# Shaping a nanobody interface against MoaD

The target was the bacterial molybdenum cofactor biosynthesis protein MoaD. Its binding site comprised a short helix, the loop that follows it and part of a neighbouring strand, with contributions from nearby segments.

Target sequence: MKITVKLFATLRDFGPEIQEKSIPEKSTVASVVSSLSLPGNIPLLTIVNGVHTDPQTMLQEGDVLALFPPVGGG

Starting nanobody sequence: QLQLVESGGGLVQAGGSMRLSCAASRNIDDYIMGWHRQAPGKQRELVAKIDGGDTDYADSVKGRFTISRDNTKNTVYLQMNSLKVEDTAVYYCAAVPASTLTFYWGQGTQVTVSS

Co-folded model of the target and the binder:
């Protein structure tokens, strides 16, 4: 199945800003993220179709997975 | 905090074999483990990953490389066969907890394949 992955903010330095990926059915957000080479020691925010989602959420055909670095908290 | 230490890299002739090891400082059962590599002037890229019993490989290494894990030793391996000059890179061990999306990286081990 096909999904779109978008990298936001400083994550754009670590891969294409927008990329289409062909993935197995029933793949989770965590499975897709683990195949990317993203910066260490930061928790990523994951948004699927505009909704904040858990890493174990299964993706579906045509989903848009957006990845953000953590919001500055402090 | 999870610490990862790679070993086994070095110089090898094209067509040769090499095995990389990644020792983790704690239990890795709940992590998606992987090997990535970065060649000079290129972005770091996935080579292989293992999640439980499920493996996935970059197209460029399928049939030549095998990822495996020994959870009793908290160690992940990359067996590299039929090495090519194009495989020359720094190889990094990665761990990603399935419950949170935080990458942990080792410091890397150099693999140099000479013709």
């Amino acid at each position: 199945m096909k999904i779109t992955v978008k990298l936001f903010a400083t994550l754009r330095d670590f891969g294409p800003e927008i990329q289409e990926k062909s993935i197995p059915e029933k793949s989770t957000v965590a499975s897709v993220v683990s195949s990317l080479s993203l910066p260490g020691n930061i928790p990523l925010l994951t948004i699927v179709n505009g909704v904040h989602t858990d890493p174990q959420t299964m993706l579906q055909e045509g989903d848009v997975l957006a990845l953000f670095p953590p919001v500055g908290g402090g | 905090q999870l610490q990862l230490v790679e070993s086994g890299g070095g110089l090898v002739q094209a067509g040769g074999s090499m095995r990389l090891s990644c020792a983790a400082s704690r239990n890795i059962d709940d992590y998606i483990m992987g090997w990535h590599r970065q060649a000079p002037g290129k972005q770091r890229e996935l080579v292989a990953k293992i999640d439980g019993g499920d493996t996935d490989y970059a197209d460029s290494v399928k049939g030549r490389f095998t990822i495996s894990r020994d959870n009793t030793k908290n160690t992940v391996y990359l067996q590299m066969n039929s090495l090519k000059v194009e495989d020359t890179a720094v190889y990094y061990c990665a761990a990603v907890p399935a419950s949170t999306l935080t990458f942990y990286w080792g410091q890397g081990t150099q693999v140099t394949v000479s013709s």

All structures and binding changes were computed, not measured. Residues are numbered sequentially along each chain, without an antibody numbering scheme.

In the starting model, the binder's CDR3 laid L101 and F103 against a largely nonpolar target surface around V33, L38 and L44. Binder I32 in CDR1 and K49 in CDR2 met the target helix, while framework residues surrounded target S37. Each mutant was made from, and compared with, the best design so far, called the baseline.

## CDR3 and the edge of the site

The first mutant was D51E+A98T+S99R. Binder D51 had no steady contact, while A98 and S99 grazed target P55 and Q56, with A98 also near A30. The predicted effect of these replacements was to strengthen binding. E51 formed a hydrogen bond to target S31, plausibly through its longer reach, while T98 and R99 stayed peripheral. The gain could not be assigned to that bond or to any one replacement, and all three entered the baseline.

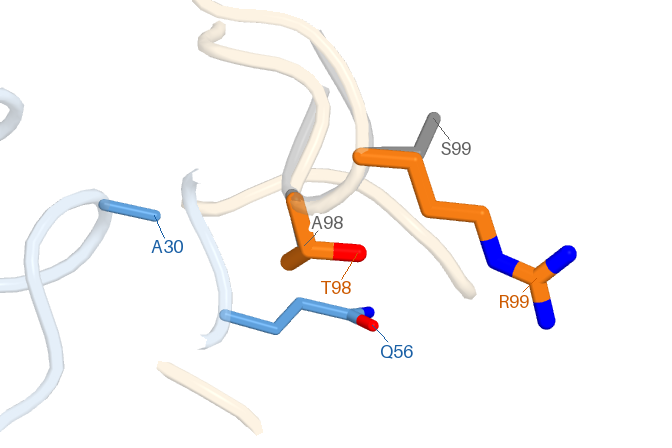
A98T and S99R beside target A30 and Q56, with old side chains in gray, new ones in orange and target residues in blue. The close-ups each come from a single predicted structure, whose polar contacts are dashed; the description keeps to bonds found in a majority of the models.

R99K+F103N changed the peripheral R99 and a phenylalanine that rested against target V33, S34, L36, L38 and L44. Under these replacements, predicted affinity fell sharply. N103 kept the backbone hydrogen bond to target N41 but none of the packing, and K99 still brushed target P55. The likeliest explanation was that a small polar amide could not cover the nonpolar surface as the ring had.

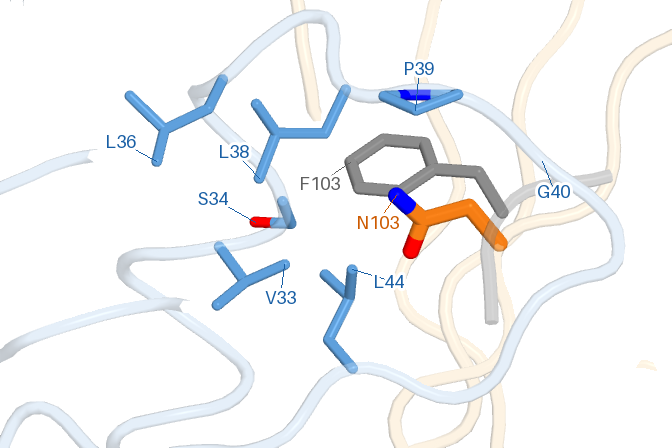
F103N among target V33, S34, L36, L38 and L44.

R99Y+L101Q+F103N altered the same positions and also L101, which touched target A30, V33, L44, T46 and P55. This set was computed to underperform the baseline by a wide margin. Q101 hydrogen-bonded to target T46 and the backbone of T53 but lost A30 and V33. N103 again kept only its backbone bond, Y99 remained peripheral, and binder I32 gained contact with target S31. New polar bonds apparently could not repay the lost hydrophobic packing.

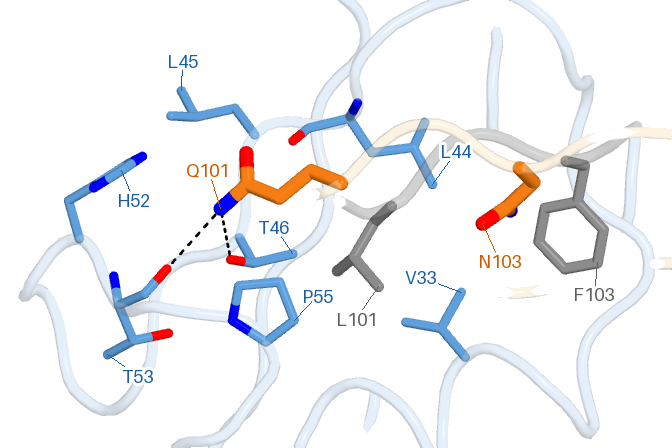
L101Q and F103N with target V33, L44, T46, T53 and P55.

In T100S+Y104F, the original residues only skimmed target P55 and N41, respectively. The modelled interaction was essentially unaffected, and the baseline was retained. Both new residues made the same light contacts, suggesting that the missing methyl and hydroxyl groups had contributed little.

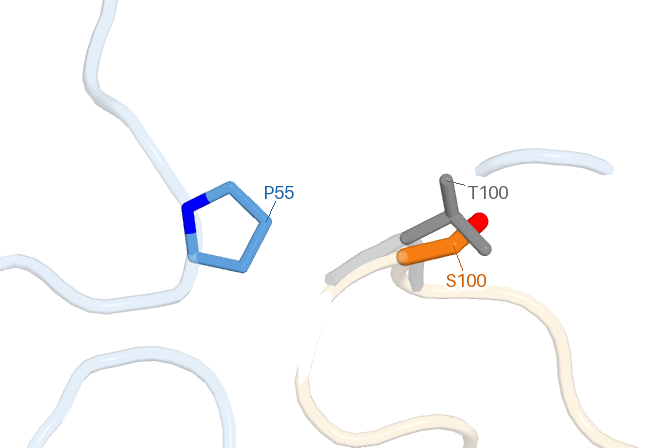
T100S beside target P55.

## The helix face and the adjoining nonpolar surface

K49T+E51Y+F103L replaced the binder lysine that hydrogen-bonded to target S31 and S34, the glutamate that also bonded to S31, and the ring over target V33 and L38. Its predicted effect was to weaken binding greatly. No reliable binding pose emerged, so new contacts could not be read. Disturbing the serine bonds and the aromatic packing together was a plausible cause.

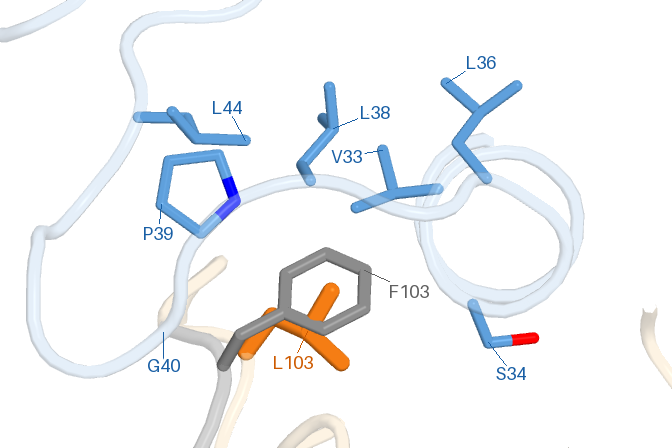
F103L with target V33, S34, L36, L38 and L44.

I32V+L101Y+F103H changed an isoleucine lying against target A30 and S34, along with both CDR3 residues that touched target V33 and L44. Under this combination, computed affinity dropped steeply, and the binder could not be placed with confidence. Tyrosine may have been too bulky for the leucine's space, and histidine too polar to stand in for phenylalanine.

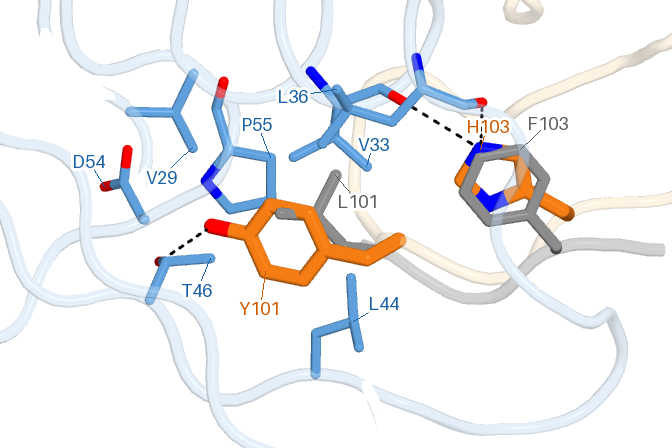
L101Y and F103H with target V33, L36, L44, T46 and P55.

I32L+E51A+L101F altered two contacts with the target helix, at A30 and S34 for I32 and at S31 for E51, plus the leucine beside target T46. The mutant was predicted to fall far short of the baseline, and its pose was uncertain. Positions 32 and 101 both remained hydrophobic, which hinted that shape mattered too, although E51A could have contributed.

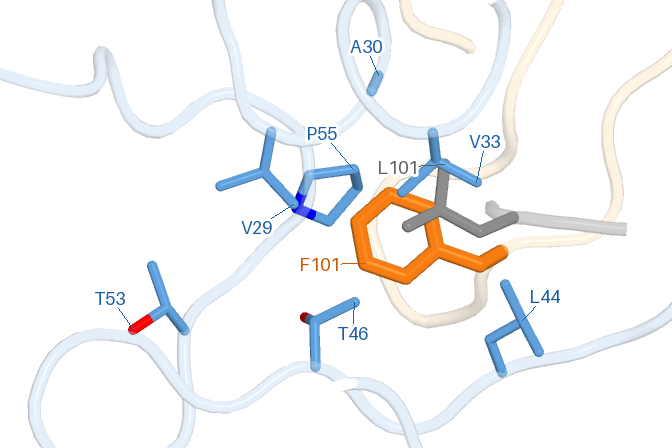
L101F with target A30, V33, L44, T46 and P55.

T98V+L101K replaced a threonine that grazed target A30, P55 and Q56 and the leucine seated among target V33, L44 and P55. The predicted interaction suffered severely, with no dependable pose. A likely reason was the cost of taking a charged lysine out of water and setting it against a mostly nonpolar surface.

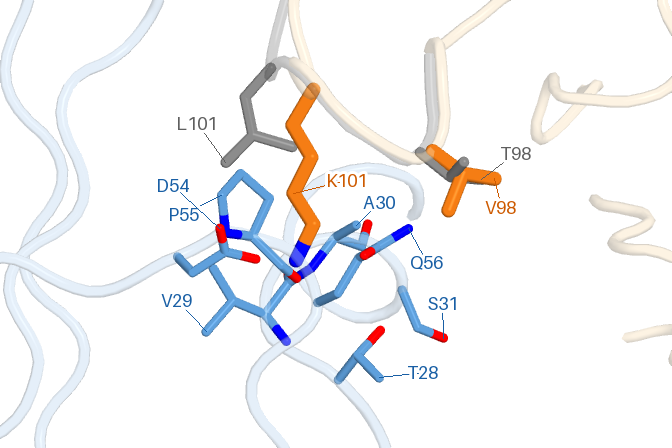
L101K and T98V, laid onto the earlier design's pose, near target V29, A30, P55 and Q56.

## CDR2 and CDR3 around the target helix

In G52D+T100Y, binder G52 had no lasting contact and T100 lightly touched target P55. The computed effect was to strengthen binding, and both replacements were carried forward. D52 still had no steady partner, and Y100 only brushed target P55. Nearby, binder T102 exchanged its packing against target N41 and I42 for a hydrogen bond to the I42 backbone. These contacts did not clearly explain the gain.

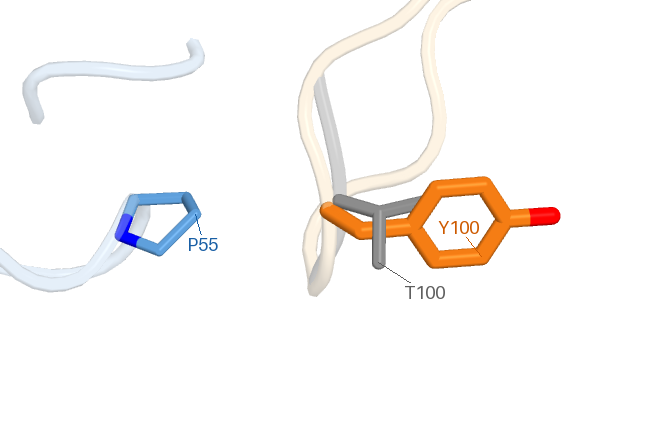
T100Y beside target P55.

K49V+Y100T+L101N changed the lysine bonded to target S31 and S34, the peripheral tyrosine, and the leucine against target A30, V33, T46 and P55. Under these replacements, expected affinity moved far downward, and no trustworthy pose was found. Valine lacked a side-chain hydrogen-bond donor and asparagine offered little nonpolar surface, so either could have been responsible.

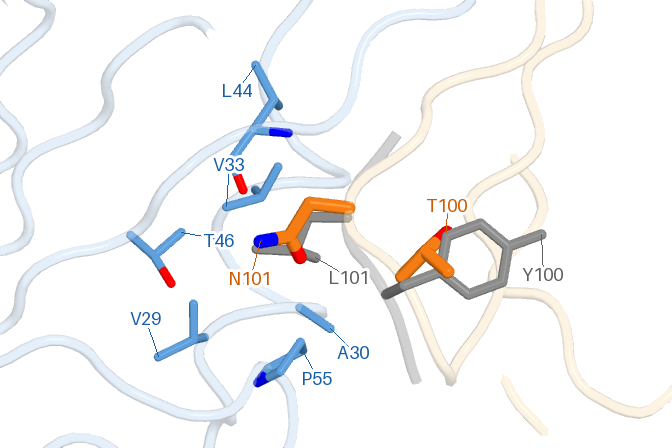
L101N and Y100T, laid onto the earlier design's pose, with target A30, V33, L44, T46 and P55.

T55P+V96L replaced binder T55, which had no steady contact, and V96, which leaned on target S34. This pair was predicted to outperform the baseline and became part of it. L96 reached target V33 as well as S34. Elsewhere, binder K49 gained packing against target S35, T102 regained target N41 and I42, and F103 lost target L36. Leucine's extra carbon may have filled space against the helix, though an indirect effect of the proline could not be excluded.

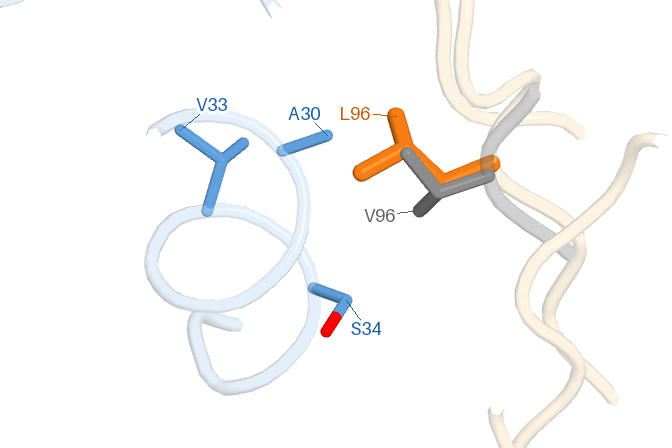
V96L with target A30, V33 and S34.

L96F+Y100R changed that leucine on target V33 and S34 and the tyrosine near target P55. The modelled interaction suffered greatly. F96 added target A30 to its contacts, and R100 grazed target P43 and L44. However, binder Q43 lost a hydrogen bond to the backbone of target D13, and K49 and T102 lost packing against target S34 and I42, respectively. The larger ring may have shifted the binder's seating, although the new charge was another possible cause.

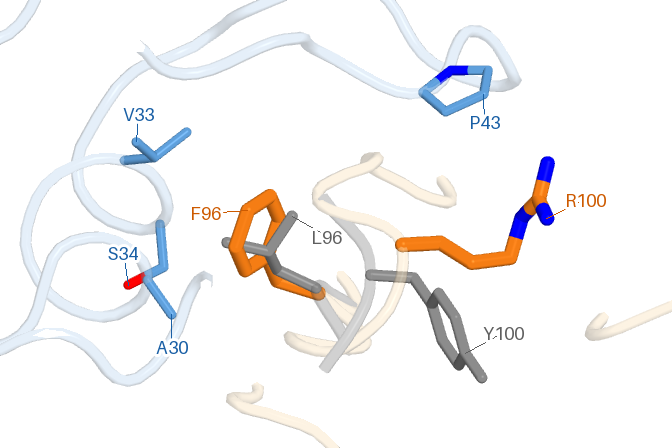
L96F and Y100R with target A30, V33, S34 and P43.

## CDR3 along the target loop

T98W+F103V replaced the threonine at the edge near target Q56 and the ring on target V33, S34, L38 and L44. The predicted effect was much weaker binding. W98 settled against target Q56 and L96 gained target A30, but K49 lost target S35, and V103 retained only the backbone bond to target N41. Valine, though hydrophobic, was probably too short to span the surface beneath the ring.

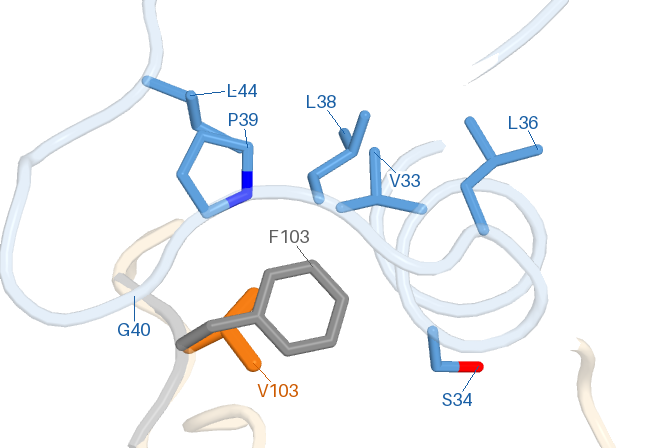
F103V with target V33, S34, L36, L38 and L44.

E51L+F103S changed the same ring and the glutamate bonded to target S31. Under this pair, computed affinity declined sharply, and the binding pose was unresolved. Serine's small polar side chain fitted the pattern of lost packing at position 103, although its effect was not separated from that of E51L.

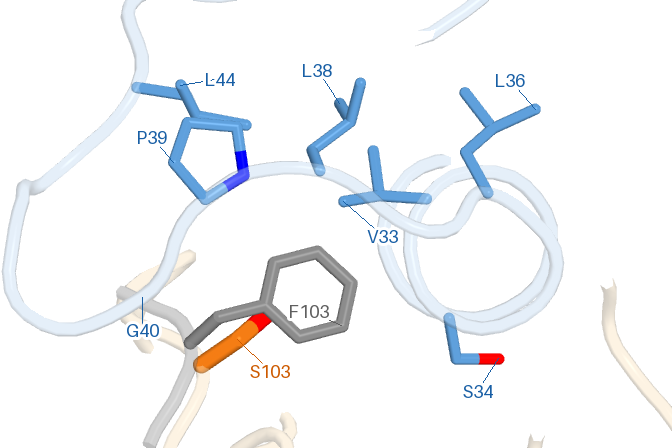
F103S with target V33, S34, L36, L38 and L44.

L101W+F103T replaced both residues packed against target L44, one also reaching target P55 and the other target L38. This mutant was predicted to trail the baseline by a large margin and gave no reliable pose. Tryptophan may have crowded one site while threonine left the other underfilled.

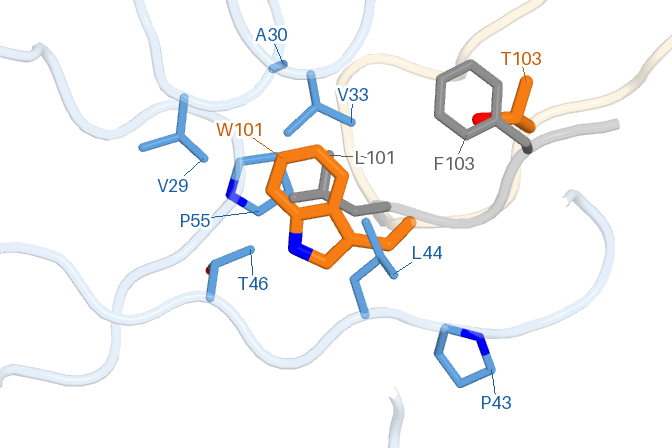
L101W and F103T with target A30, V33, L44, T46 and P55.

In R99E+T102R, the original arginine skimmed target P55 and Q56, while the threonine lay against target N41 and I42 and bonded to the I42 backbone. The predicted interaction suffered, though less severely. R102 kept the packing without the hydrogen bond, and E99 stayed peripheral. The charge reversal at 99 or the added bulk and charge at 102 might have been responsible, but the contacts did not settle the matter.

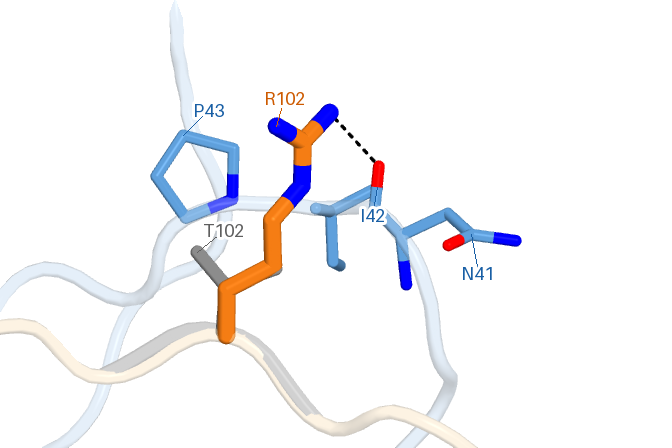
T102R beside target N41, I42 and P43.

E51D+T102V replaced two hydrogen-bonding side chains, one directed at target S31 and the other at the backbone of target I42. The computed effect was to leave binding about as it was, so the baseline stood. Both bonds disappeared, while V102 packed against target N41, I42 and additionally P43. Either the bonds were worth little or the extra nonpolar contact offset their loss.

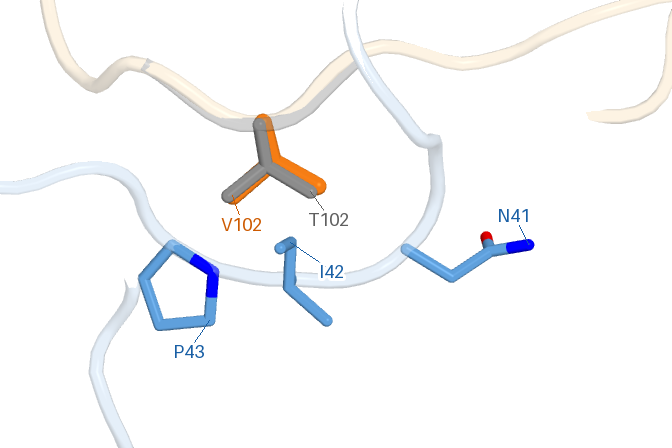
T102V beside target N41, I42 and P43.

## The interface as a whole

The best design carried D51E+G52D+T55P+V96L+A98T+S99R+T100Y. It was predicted to bind far better than the starting nanobody, and its interface was modelled with confidence.

Final nanobody sequence: QLQLVESGGGLVQAGGSMRLSCAASRNIDDYIMGWHRQAPGKQRELVAKIEDGDPDYADSVKGRFTISRDNTKNTVYLQMNSLKVEDTAVYYCAALPTRYLTFYWGQGTQVTVSS

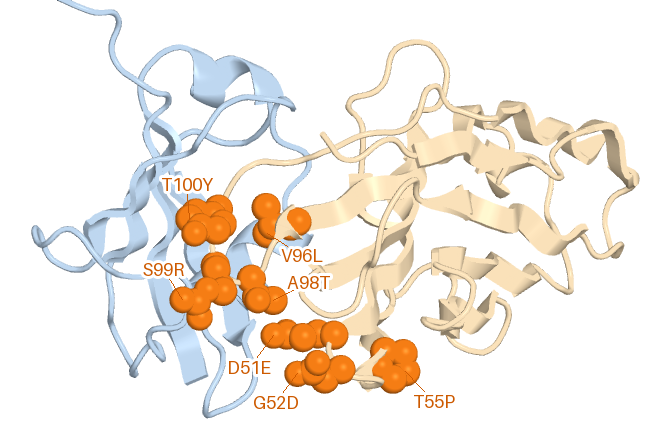
The final complex, with the target in pale blue, the binder in pale orange and side chains that differ from the start as orange spheres.

The predictions favored a binder centred on L101 and F103, which covered the target's nonpolar surface and made backbone hydrogen bonds to target L44 and N41. Every mutant that changed either fared far worse, although each also carried other replacements. Against the target helix, the favored design used medium-sized aliphatic residues, I32 and L96, and K49 as a hydrogen-bond donor to target S31 and S34. Binder framework residues H36, R44 and W105 enclosed target S37 and were never varied.

There was more latitude at binder positions 51 and 102, where aspartate and valine together served about as well as glutamate and threonine, and in conservative changes at the peripheral positions 100 and 104. The predictions argued against polar, charged or aromatic residues at 101 and smaller or more polar ones at 103. More tentatively, they disfavored the pairs L96F+Y100R and R99E+T102R. New contacts at the edge of the site did not make up for lost hydrophobic packing at its centre.